The target is a peptidase M15C domain-containing protein: MTQQKIVHAKVVQGRPVILSPSYADIEKFYGSAGGKLASSGRAILPFAFPLAWDTSQRLLSFSCHTFVAKSLTSIYAEAAKHYGEKEFRRLRLDLFGGCFNHRPMRGGTALSTHSWGVAVDHDPQRNQLRWGRDRAAFAQPAYDVWWRIVEAHGAFSLGRAKNYDWMHFQFVKP

The starting binder is a nanobody, numbered sequentially along its chain: QVQLVESGGGLVQAGGSLRLSCAASGSDFEILLMGWYRQAPGKQRELVAAIHDNGRIFYADSVKGRFTLSRDNAKNTVYLQMNSLKPEDTAVYYCNVVTDTQYWGQGTQVTVSS

All structures and binding effects here are computed predictions rather than measurements.

The binder's Thr101, in CDR3, hydrogen-bonds to the backbone of target Ser40. Does T101E compromise binding relative to the starting design?

Result: Yes, predicted binding falls, and the mutant has no reliable placement on the target. Glutamate is longer and lacks threonine's hydroxyl, so it may miss that backbone. The starting design remains the baseline, which changes only when a mutant beats it.

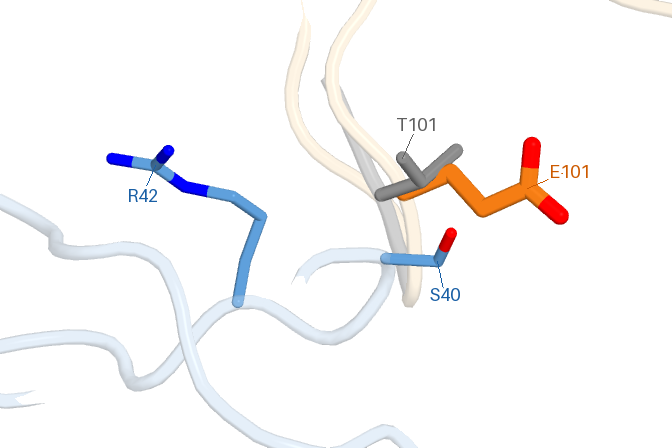
T101E near target Ser40 and Arg42, with the old side chain gray, the new one orange and target residues blue. Each close-up shows one of several predicted models, with close polar atoms joined by dashes; a bond that most other predictions lack is treated as absent in the text.

The binder's His52, in CDR2, hydrogen-bonds to the backbone of target Leu45, as Thr101 does to Ser40. Does the H52T/T101A mutant enhance binding?

Result: No, it sharply reduces predicted binding, and its position is uncertain. Both side chains shrink, possibly costing both bonds.

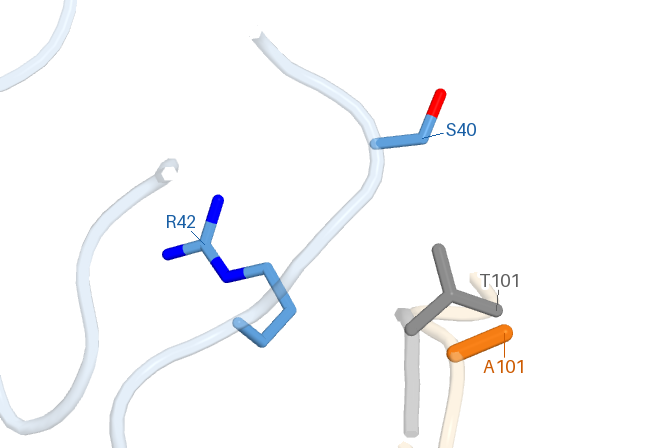
T101A, overlaid on the baseline's pose, near target Ser40 and Arg42.

The binder's Leu33, in CDR1, rests against target Ile44 and Leu60. How does L33R compare with the baseline in affinity?

Result: It is predicted to fall far short, with no dependable binding geometry. Pressing a charge against two hydrophobic side chains is probably costly.

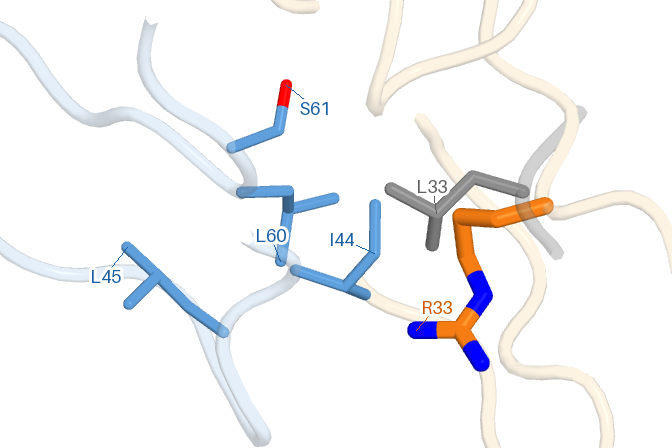
L33R, overlaid on the baseline's pose, near target Ile44 and Leu60.

The binder's Leu32 contacts target Ile44, and its Phe58, in CDR2, contacts target Ala48 and Leu60. Is it true that L32F with F58I would leave binding unaffected?

Result: No, computed binding drops steeply, and the arrangement is unresolved. Added bulk at 32 or the missing ring at 58 could be responsible.

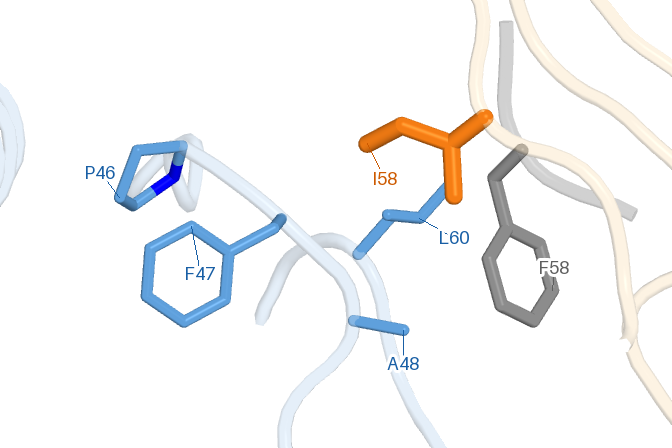
F58I near target Phe47, Ala48 and Leu60.

The binder's Arg56, in CDR2, forms a salt bridge with target Glu85, while its Leu33 meets target Ile44 and Leu60. Does L33W with R56L do anything to binding?

Result: Yes, it greatly weakens predicted binding, leaving no trustworthy complex. Tryptophan may crowd the hydrophobic patch, and leucine cannot form a salt bridge, but their effects are not separated.

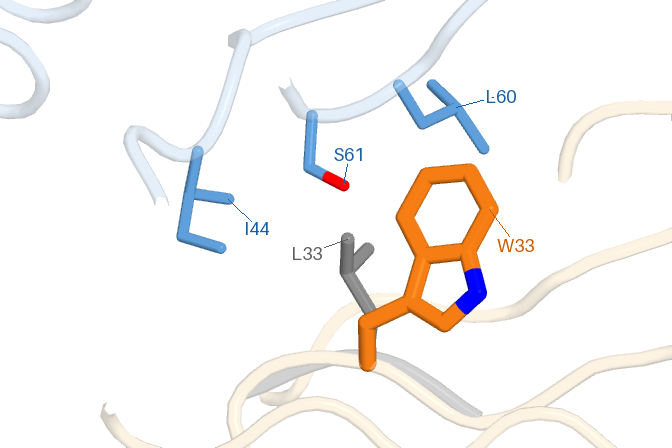
L33W, overlaid on the baseline's pose, near target Ile44 and Leu60.

The binder's Phe58 lies against target Ala48 and Leu60, and its Thr101 bonds to target Ser40. Would F58L with T101N be a gain or a loss?

Result: A large predicted loss, with the binder's placement in doubt. Leucine may cover less surface than a flat ring, and asparagine may not reproduce threonine's bond.

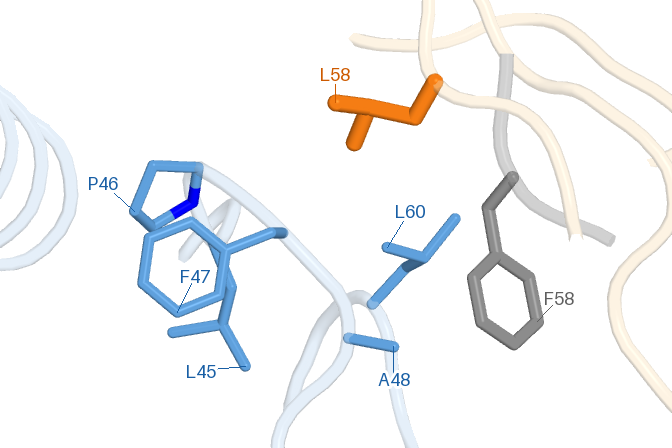
F58L near target Phe47, Ala48 and Leu60.

The binder's Gln102, in CDR3, leans on target Arg42, and its His52 bonds to target Leu45. Does H52I with Q102E compromise binding?

Result: Yes, modelled binding declines, and no clear pose emerges. Glutamate might seem to suit arginine, but any benefit could be masked by isoleucine, whose side chain cannot hydrogen-bond.

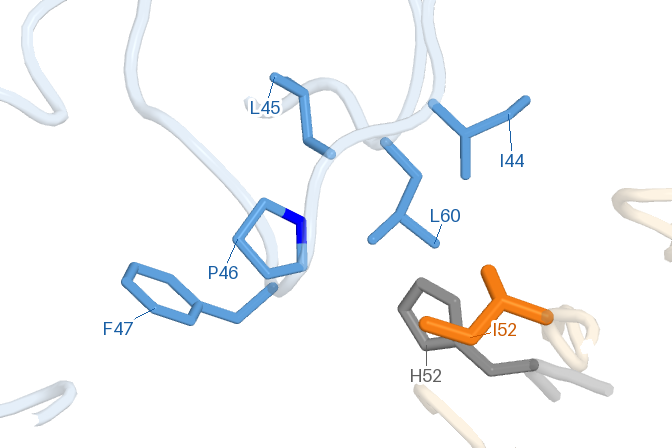
H52I near target Ile44, Leu45 and Phe47.

The binder's Leu32 touches target Ile44, and its Phe58 touches target Ala48 and Leu60. Does the L32I/F58Y mutant enhance binding?

Result: Yes, it enhances predicted binding and becomes the baseline. Ile32 keeps the Ile44 contact, while Tyr58 keeps both partners and adds target Arg58. The hydroxyl plausibly extends the ring toward this polar neighbor, though either mutation could supply the gain. The binder's framework Gln44 loses its hydrogen bond to target Gln57, and His52 loses its bond to Leu45.

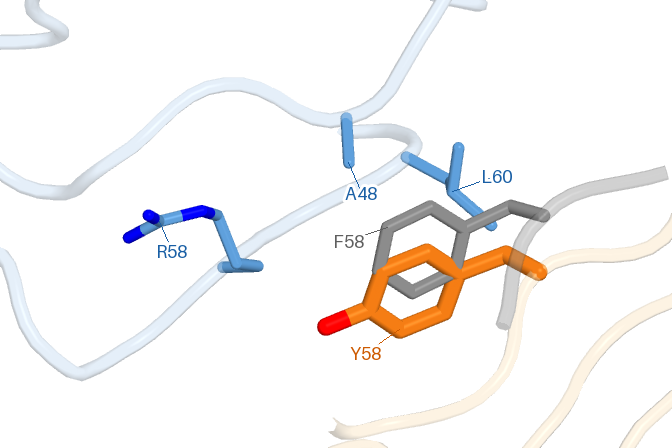
F58Y near target Ala48, Arg58 and Leu60.

The binder's His52 now only grazes target Ile44 and Leu45, while its Thr101 still bonds to target Ser40. How does H52I/T101I compare with the baseline?

Result: Its predicted affinity falls well below, and its contacts cannot be read reliably. Two hydrophobic replacements may serve poorly beside exposed backbone groups.

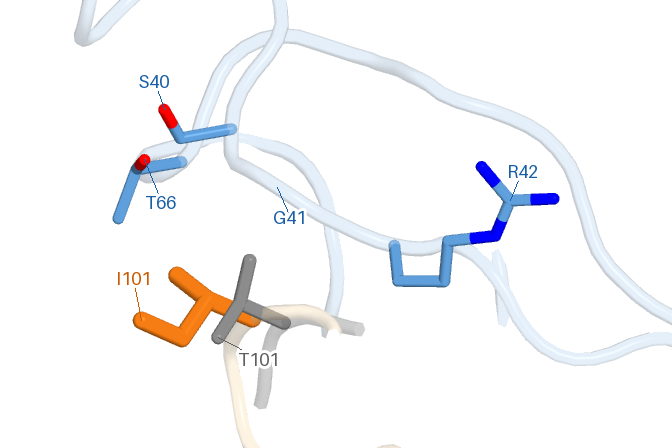
T101I near target Ser40, Gly41 and Arg42.

The binder's Val98, in CDR3, sits against Arg42 and Ile44 on a target strand, and its His52 brushes target Ile44 and Leu45. Is it true that H52I with V98S would leave binding unaffected?

Result: No, binding is expected to drop heavily, with no settled pose. Serine offers less hydrophobic surface, but H52I, present in two earlier losses, may contribute too.

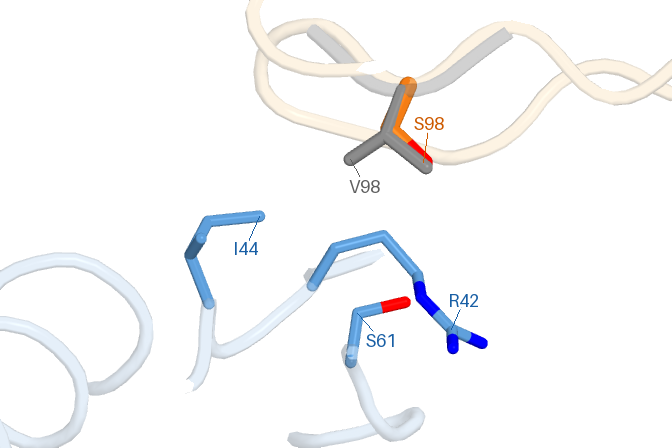
V98S, overlaid on the baseline's pose, near target Arg42 and Ile44.

The binder's His52 makes little contact with target Ile44 and Leu45, and its Arg56 pairs with target Glu85. Does H52W with R56H do anything to binding?

Result: Yes, it strengthens predicted binding, and both mutations join the baseline. Trp52 hydrogen-bonds to the backbone of target Leu45 and presses against Pro46, Phe47 and Leu60. His56 trades the salt bridge for contact with target Phe47. Together, the rings probably cover this hydrophobic loop better, outweighing the loss of Tyr58's contact with target Leu60 and Thr101's bond to target Ser40.

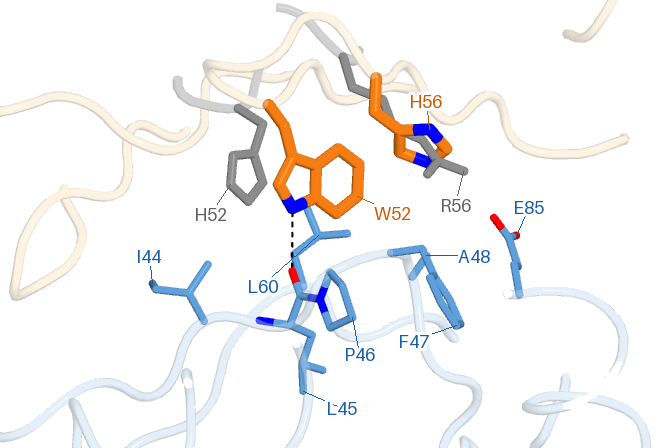
H52W and R56H near target Leu45, Pro46, Phe47, Leu60 and Glu85.

The binder's Tyr58 contacts target Ala48 and Arg58, while its Thr101 just skims target Arg42. Would Y58W with T101L be a gain or a loss?

Result: A substantial computed loss, without a convincing pose. Tryptophan may be too broad here, although losing threonine could also explain it.

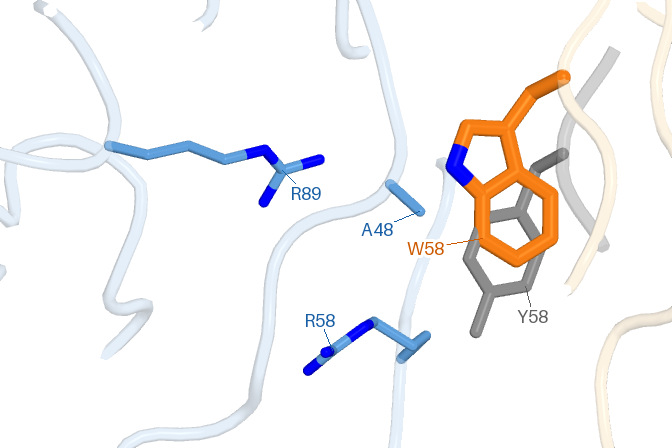
Y58W near target Ala48, Arg58 and Arg89.

The binder's His56 lies against target Phe47, and its Val98 against target Arg42 and Ile44. Does H56M with V98L compromise binding?

Result: Yes, severely in the prediction, and the geometry is uncertain. Methionine gives up ring contact, and leucine may overfill valine's space; either could matter.

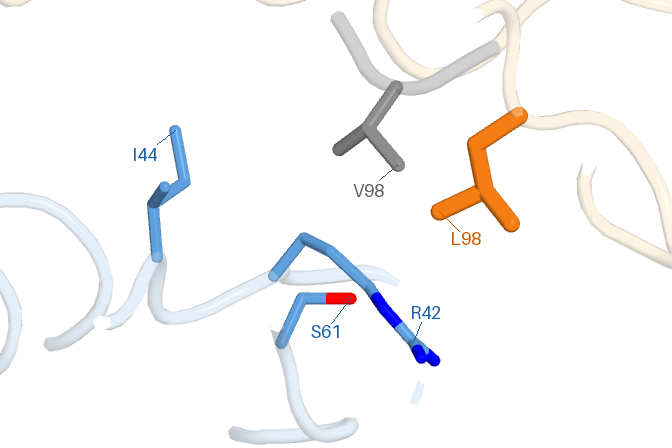
V98L near target Arg42, Ile44 and Ser61.

The binder's Trp52 bonds to the backbone of target Leu45 and contacts Pro46, Phe47 and Leu60. Does W52Y enhance binding?

Result: Yes, predicted binding improves, making this mutant the baseline. Tyr52 gives up tryptophan's packing but hydrogen-bonds to the backbones of both target Leu45 and Phe47, and the binder's Thr101 regains its bond to target Ser40. A slimmer ring tipped with a hydroxyl, which can both donate and accept, seems to fit this loop better.

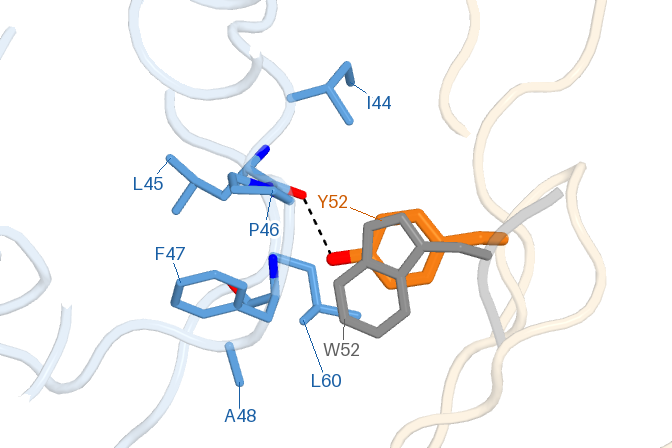
W52Y near target Leu45, Pro46, Phe47 and Leu60.

The binder's Tyr58 now touches target Ala48, Arg58 and Leu60, and its Gln102 touches target Arg42. How does Y58F/Q102N compare with the baseline?

Result: It falls far short in predicted affinity. Phe58 keeps Ala48 and Leu60 but loses target Arg58, while Asn102 still meets Arg42. This suggests the hydroxyl matters, but the contacts alone hardly explain so large a drop, and the shorter asparagine may share responsibility.

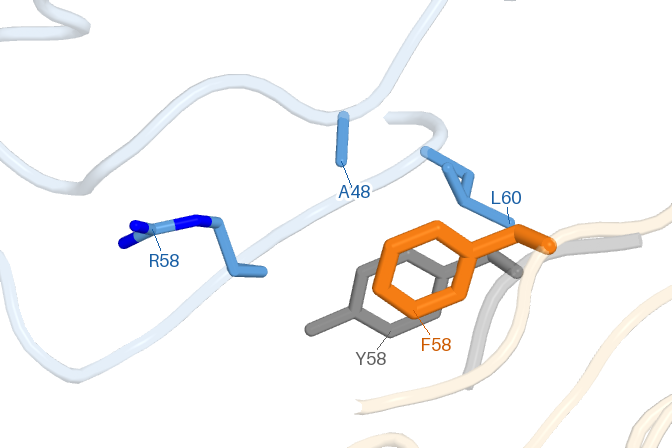
Y58F near target Ala48, Arg58 and Leu60.

The best design carries L32I, H52Y, R56H and F58Y. It has a confidently modelled interface and is predicted to bind far better than the start: QVQLVESGGGLVQAGGSLRLSCAASGSDFEIILMGWYRQAPGKQRELVAAIYDNGHIYYADSVKGRFTLSRDNAKNTVYLQMNSLKPEDTAVYYCNVVTDTQYWGQGTQVTVSS

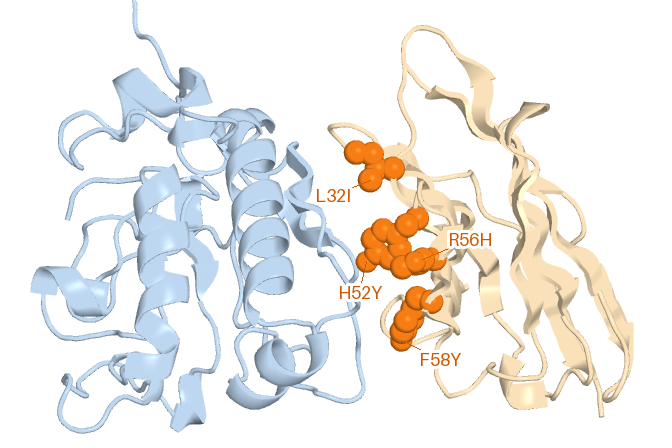
The final complex, with the target pale blue, the binder pale orange and the changed side chains as orange spheres.

The predictions favor moderately sized hydrophobic side chains over target Ile44 and Leu60, supplied by the binder's Ile32, Leu33, Val98 and framework Leu47. They favor tyrosine at binder position 52, bonding to the backbone of target Leu45 and Phe47, and at 58, spanning target Ala48, Arg58 and Leu60. In CDR3, they favor keeping Thr101 by target Ser40 and Gln102 against target Arg42. The salt bridge from binder position 56 appears dispensable.

They disfavor arginine at 33 and glutamate at 101. On weaker evidence from paired mutations, they also argue against non-aromatic residues at 52 or 58, tryptophan at 33 or 58, and resizing Val98.